# A helical minibinder against a Campylobacter relaxase domain

Our target was a relaxase/mobilization nuclease domain-containing protein from Campylobacter, possibly just one domain of it: MLVKFFENNKGGGVGSVYYLLNDRVQEGTAKLLRGDKELTLALINSIEYKHKVTFGSLNFTEKNLTDEVKTEIMDRFEKMLLAGLERDKNFNILWVEHTDKENHLELNFVIPKIELQSLKSLQPYYHKADLSRVDTFKEIINLEYDLSDPNDPIRESTIIGSRKKKALFQNVQELE

We began with this 69-residue minibinder: MIKLYRDKEMRELAEKSLKKVLKLIVELIKEAARARKAGDTELKERAEANTYLAIRTYLEVKAEMARAQ

Predicted complex (target, then binder):
């Protein structure tokens, strides 16, 4: 699994949300997993400051993740990224599943940059502060669910790499 | 209440009302921003509370409609 955060562009979250939903649904390659499209769009459109959305994806080479595993990973991602905040009380999030032309699974997330109780700006991710925390989350999820990391040559074979890491951790614990 | 949203006419009326609630949410967020800039703390806090209530109402109705299908 890879974690990507997309840079905000001009016309930002609204354009990206429309393209993600309309084009992919017409081809049968996109599916709404969590949240409400119209509420997310309304919140984005209410924002008058420059950066309106945190947009990104969880990218997988695995083709056969169950709905239960997807839900667990999405829940854990939200708790990691938005720690101490509660969905639909403090933040809004939209999750859209997409399957690319190579049948790679993408779980896209869209978060309006507004805190729902104070109506002040929200910054779910800042690369200068949060890069290591997100990378640690990615490594833990890849280990626990036996997922590959195509950008890590050491983890090119997820099954073999994960077994080697588990064995190493067990051996260290036994030397206590 | 679940049977109410199984009726197509009632679902259409509810969806029309939900669109009005979405417009109200946008207006309240903008009102809160203006009140904050003007230093009108009472108006700001009322707009914030009304926005949260409107969001909660929207989501509760959407959930009821989903259970009726």
């Amino acid at each position: 699994m890879l974690v990507k955060f997309f840079e905000n562009n001009k016309g930002g979250g609204v354009g990206s949300v429309y393209y993600l939903l309309n084009d992919r649904v017409q081809e049968g390659t996109a599916k709404l997993l969590r949240g409400d499209k119209e509420l997310t769009l309304a919140l984005i459109n209410s924002i008058e400051y420059k950066h309106k959305v945190t947009f990104g994806s969880l990218n997988f080479t695995e083709k056969n993740l169950t709905d239960e595993v997807k839900t667990e990973i999405m829940d854990r991602f939200e708790k990691m990224l938005l720690a101490g905040l509660e969905r639909d009380k403090n933040f809004n999030i939209l999750w859209v599943e997409h399957t690319d032309k190579e049948n790679h699974l993408e779980l896209n997330f869209v978060i309006p940059k507004i805190e729902l109780q104070s109506l002040k700006s929200l910054q779910p991710y800042y690369h200068k502060a949060d890069l290591s925390r997100v990378d640690t989350f990615k490594e833990i999820i890849n280990l626990e669910y036996d997922l590959s990391d195509p950008n890590d040559p050491i983890r090119e074979s997820t099954i073999i790499g994960s077994r080697k890491k588990k064995a190493l951790f067990q051996n260290v614990q036994e030397l206590e | 209440m679940i049977k109410l949203y199984r009726d197509k006419e009632m679902r259409e009326l509810a969806e029309k009302s939900l669109k009005k609630v979405l417009k109200l949410i946008v207006e309240l967020i903008k009102e809160a921003a203006r009140a904050r800039k003007a230093g009108d703390t009472e108006l700001k806090e009322r707009a914030e509370a009304n926005t949260y209530l409107a969001i909660r109402t929207y989501l509760e109705v959407k959930a009821e409609m989903a259970r009726a299908q």

The site centered on a target helix bearing Leu39, Ala42 and Ser46, surrounded by loops carrying Asp36, Asp88, Lys89 and residues 114 to 120. The binder's helix 2 laid Leu22, Val26 and Ile29 along that target helix, while its helix 3 reached the loops.

All the structures and changes in binding came from computation, and none was measured. At each step, a script mutated the best binder so far, which we called the parent.

## The central packing surface

Step 1 combined Val26Leu, Ile29Thr and Leu59Lys, and predicted affinity fell sharply. The variant could not be placed reliably on the target. In the parent, Val26 had rested on the target's Ala42 and Ser46, Ile29 on its Ser46, Ile114 and Leu119, and Leu59 on its Leu39 and Asp88. Polar replacements in greasy surroundings were plausible culprits, although we could not separate the three mutations.

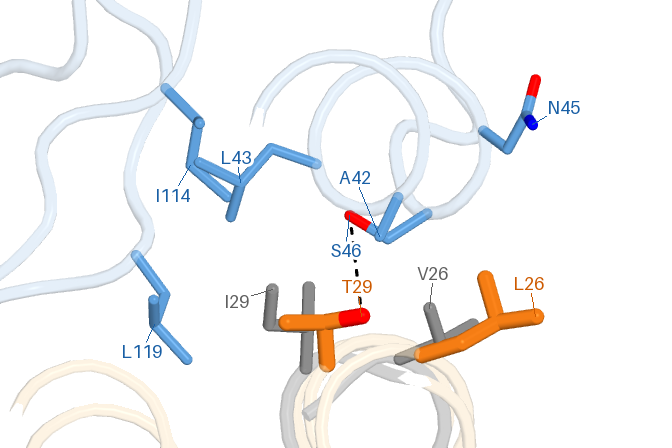
Ile29Thr and Val26Leu near the target's Ala42, Ser46, Ile114 and Leu119, with old side chains in gray, new ones in orange and target residues in blue. Throughout, dashed lines are the polar contacts of just the one model drawn; the text counts only contacts that most of the models share.

In step 2, Glu48Tyr, Tyr52Lys and Lys62Phe drove computed binding far down, again without a trustworthy binding arrangement. Glu48 had lain against the target's Ser118 and Leu119, Tyr52 against its Lys89 and Gln117, and Lys62 had formed a salt bridge with its Asp36. Phenylalanine could not supply that charge, and the new lysine may have been repelled by Lys89.

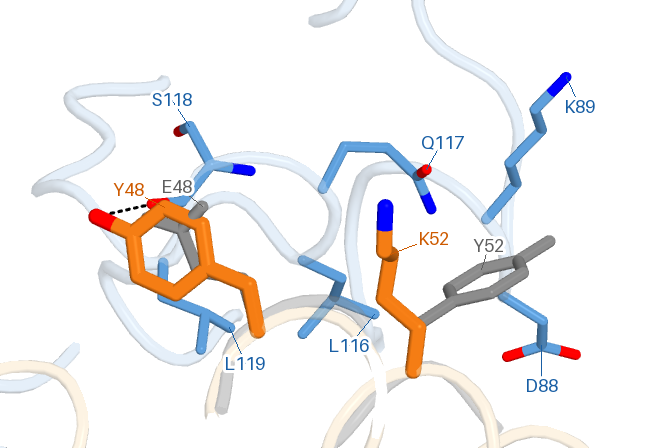
Glu48Tyr and Tyr52Lys with the target's Lys89, Gln117, Ser118 and Leu119.

Step 3, Leu22Asn with Ile55Trp, was predicted to bind much more weakly, and its position on the target was uncertain. Leu22 had covered the target's Glu38, Leu39 and Ala42, while Ile55 had only grazed its Leu39, Leu43 and Leu116. Asparagine offered little hydrophobic surface, and tryptophan may have been too bulky.

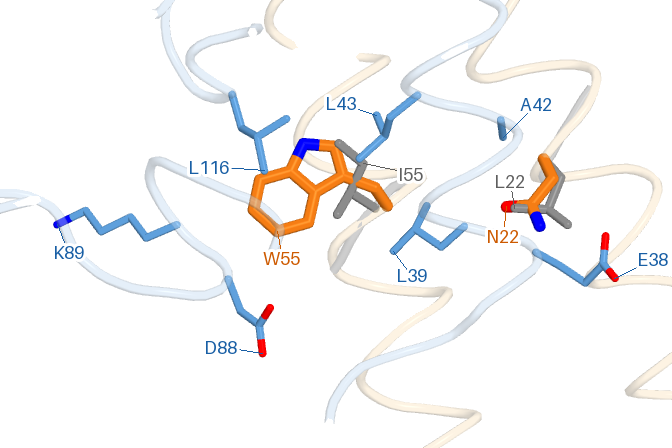
Ile55Trp and Leu22Asn among the target's Glu38, Leu39, Ala42, Leu43 and Leu116.

Leu22Glu and Val26Leu, in step 4, underperformed badly in silico, with no dependable model of the complex. Both positions had shared the target's Ala42. Glutamate would have put a negative charge beside the target's Glu38, though the reshaped side chain at 26 could also have contributed.

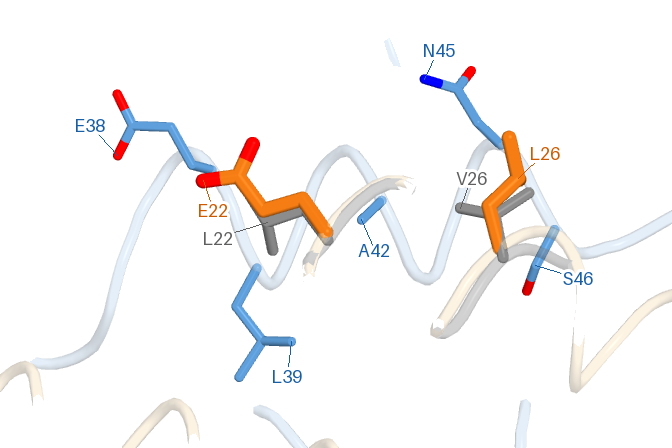
Val26Leu and Leu22Glu along the target's Glu38, Leu39, Ala42 and Ser46.

## The rim and the lighter contacts

Step 5 brought Lys30Trp and Arg36Lys, and computed binding held about level, so the parent stayed. Where Lys30 had brushed the target's Asn45, Ser46 and Glu48, tryptophan packed against the latter two and hydrogen-bonded to the Ser46 backbone. Lys36 lost arginine's faint touch on the target's Leu119 and Lys120. The effects may have canceled, or both may have been small.

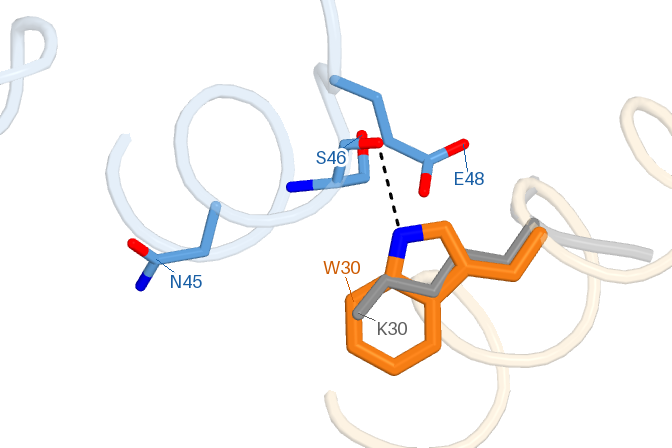
Lys30Trp beside the target's Asn45, Ser46 and Glu48.

With Arg36Trp, Tyr58Ile and Lys62Tyr in step 6, predicted affinity decreased steeply, and no convincing complex emerged. Tyr58 had packed on the target's Asp36 and Leu39 and hydrogen-bonded to that aspartate, which also paired with Lys62. Removing both the hydroxyl and the positive charge probably left Asp36 poorly satisfied, whatever the tryptophan did at the far edge.

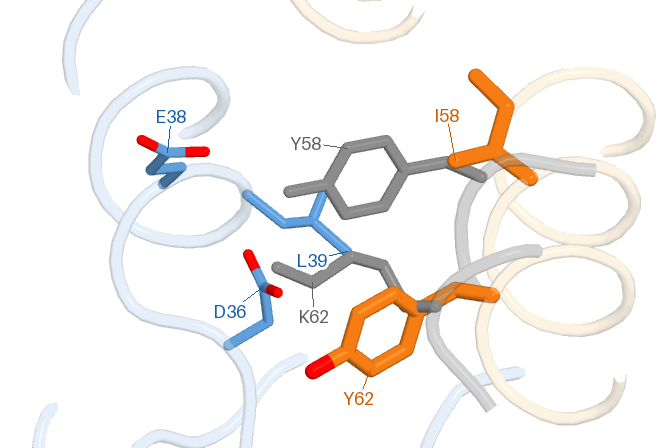
Tyr58Ile and Lys62Tyr near the target's Asp36, Glu38 and Leu39, with the variant overlaid on the parent's pose.

Step 7 introduced Ile25Ala, Arg36Leu and Glu48Asp, which together were predicted to bind more weakly. Ile25's light contact with the target's Leu39 and Leu43 disappeared, as did Arg36's with its loop. The shorter Asp48 still reached the target's Leu119 but no longer Ser118. The binder's Lys44 gained a hydrogen bond to the Ser118 backbone, and its Ile55 settled onto Leu39, apparently without making up the difference.

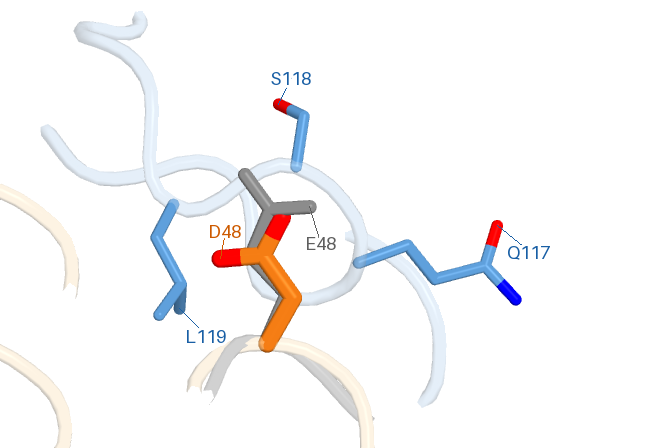
Glu48Asp next to the target's Gln117, Ser118 and Leu119.

In step 8, Leu22Gly, Arg36Leu and Ile55Val sent computed binding down a long way, leaving the binder's placement in doubt. Glycine stripped away the side chain that had covered the target's Leu39 and Ala42, and it tends to destabilize helices. That seemed the likeliest cause, since the other two residues had made only glancing contacts.

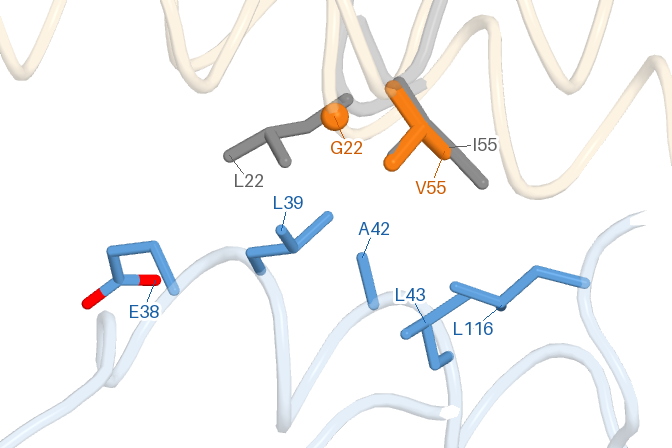
Leu22Gly and Ile55Val with the target's Glu38, Leu39, Ala42, Leu43 and Leu116.

## The target helix and the Asp88 loop

Step 9 paired Val26Ile with Arg56Gln and outperformed the parent in silico. Isoleucine kept valine's contacts with the target's Ala42 and Ser46, adding a carbon while preserving the branch near the backbone. Arg56 had lacked a stable partner, whereas glutamine hydrogen-bonded to the backbone of the target's Asp88. Either could have helped, and both went into the new parent.

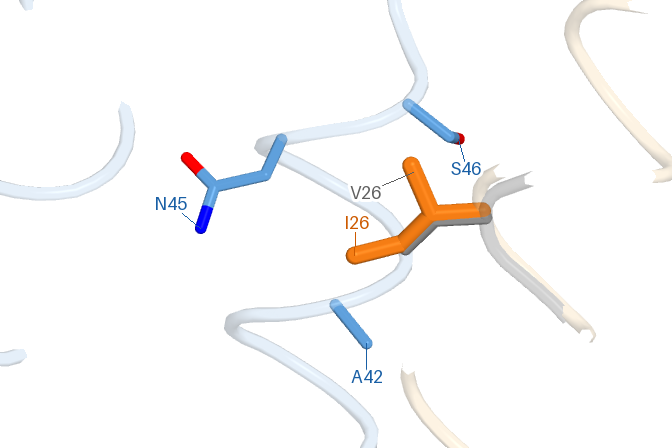
Val26Ile facing the target's Ala42, Asn45 and Ser46.

For step 10, Ile26Asn, Ile29Ser and Leu59Tyr, predicted affinity dropped heavily, and the modelled complex was unreliable. The isoleucines had spanned the target from Ala42 to Leu119, a surface that small polar residues would cover poorly. Tyrosine may also have crowded the space Leu59 had occupied by the target's Leu39 and Asp88.

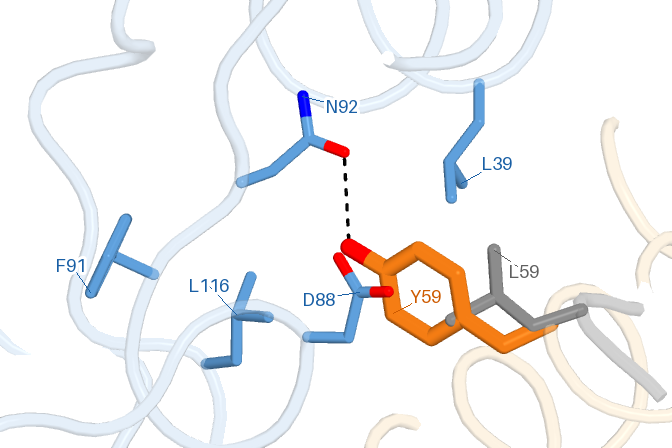
Leu59Tyr among the target's Leu39, Asp88, Phe91, Asn92 and Leu116.

Leu22Met and Thr51Ser made up step 11, and computed binding went down. Methionine retained leucine's contacts with the target's Glu38, Leu39 and Ala42, but serine, lacking threonine's methyl group, only skimmed the target's Leu119. Looser packing there, or methionine's flexibility, perhaps outweighed new contacts from the binder's Lys30 to the target's Ser46 and from its Tyr52 to Leu116 and Gln117.

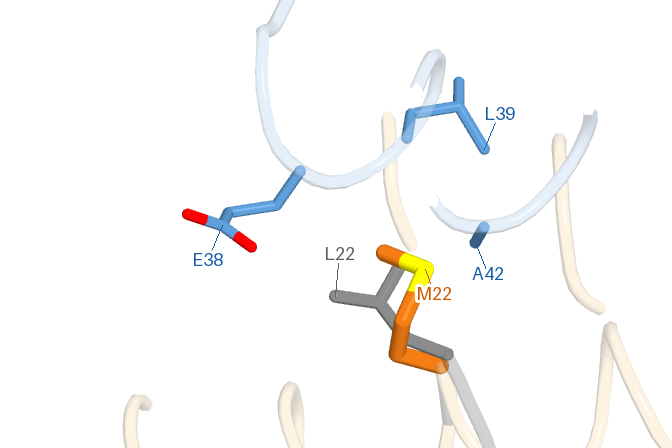
Leu22Met against the target's Glu38, Leu39 and Ala42.

Step 12, with Ala32Val, Gln56Asp and Lys62Ala, was predicted to bind far more weakly. Valine pressed on the target's Leu119, which alanine had hardly reached, but the binder's Glu48 lost its contact there. Asp56 gave up the hydrogen bond to the target's Asp88 and brought a like charge near it, while Ala62 abandoned the salt bridge to Asp36. Those polar losses probably dominated.

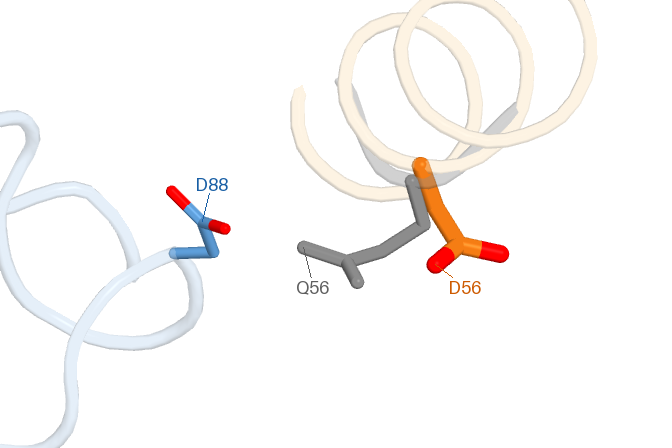
Gln56Asp and the target's Asp88.

## The Leu119 loop and outlying positions

Step 13 tried Met1Asn and Glu48Ile, leaving predicted affinity essentially unchanged, and neither was kept. Position 1 stayed clear of the target. In this parent, Glu48 packed only on the target's Leu119, and isoleucine added Ser118, but the broader contact brought no evident benefit.

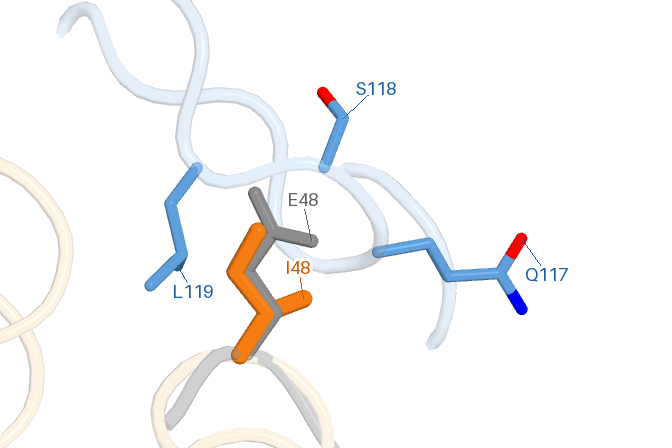
Glu48Ile beside the target's Gln117, Ser118 and Leu119.

Step 14 combined Glu48Ile with Ser17Gly and Lys44Met, and computed binding went up. Isoleucine again covered the target's Ser118 and Leu119, and the binder's Arg36 gained a hydrogen bond to the Leu119 backbone. Positions 17 and 44 had no lasting target contact before or after. Given step 13, we could not credit isoleucine alone, and its companions may have acted indirectly. All three were carried forward.

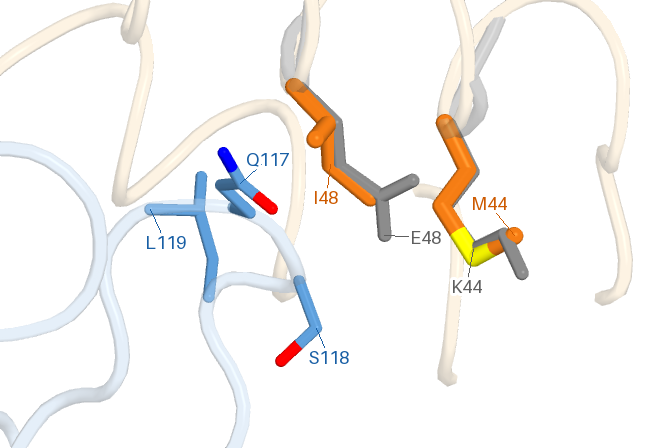
Glu48Ile and Lys44Met, shown with the target's Gln117, Ser118 and Leu119.

In step 15, Lys30Leu and Arg36Asn underperformed by a wide margin in silico. Position 30 traded packing on the target's Ser46 for its Glu48, and the binder's Leu22 slipped off Ala42. Arg36 had by now been hydrogen-bonding to the backbone of the target's Ser118 and Leu119, and asparagine, probably too short, made no steady contact. Losing that anchor may have mattered more than it would have earlier.

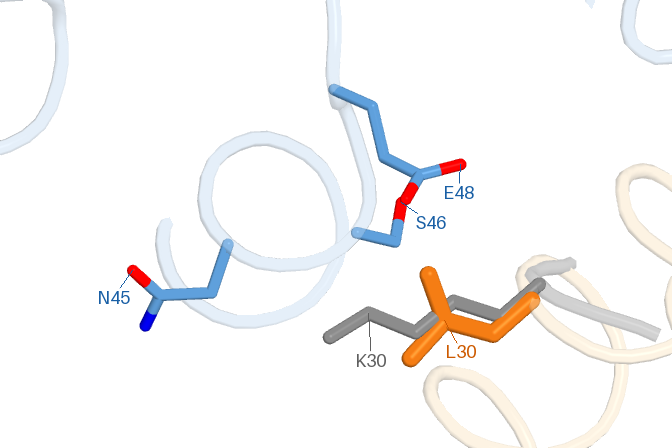
Lys30Leu near the target's Asn45, Ser46 and Glu48.

Step 16 made Leu43Arg, Ala54Asn and Thr57Ala in helix 3, and the variant was predicted to bind more tightly. None of these positions touched the target consistently, before or after, so the contacts did not explain the gain. This variant became the parent.

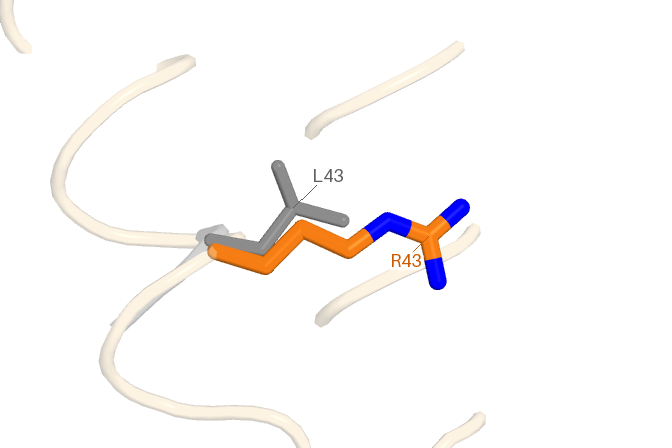
Leu43Arg on the binder, with no target residue close enough to be drawn.

## What the target asked of a binder

The best design overall came from step 16: MIKLYRDKEMRELAEKGLKKVLKLIIELIKEAARARKAGDTERMERAIANTYLNIQAYLEVKAEMARAQ

It carried the mutations of steps 9, 14 and 16, had a confidently modelled interface, and was predicted to bind far more tightly than the starting design.

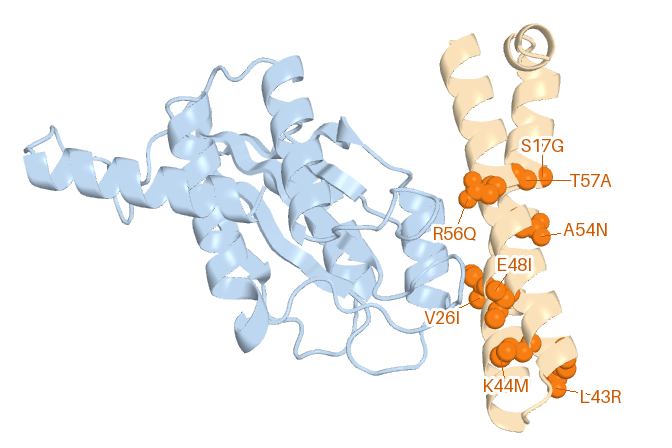
The final complex, with the target in pale blue, the binder in pale orange and side chains that differ from the start as orange spheres.

The predictions favored a hydrophobic stripe of binder Leu22, Ile26 and Ile29 along the target helix, with Leu59 beside the target's Leu39. They favored covering the target's Leu119 with Ile29, Thr51 and Ile48, and keeping Tyr52 against its Lys89 and Gln117.

Around that core, the preferred polar residues had specific partners. The binder's Tyr58 and Lys62 offered a hydroxyl and a positive charge to the target's Asp36, Gln56 bonded to the Asp88 backbone, and the long Arg36 reached the backbone of Ser118 and Leu119.

Because mutations always came in groups, individual preferences remained inferences. Still, the predictions argued against polar or tiny residues in the stripe, acids facing the target's Glu38 or Asp88, and removing the partners of its Asp36.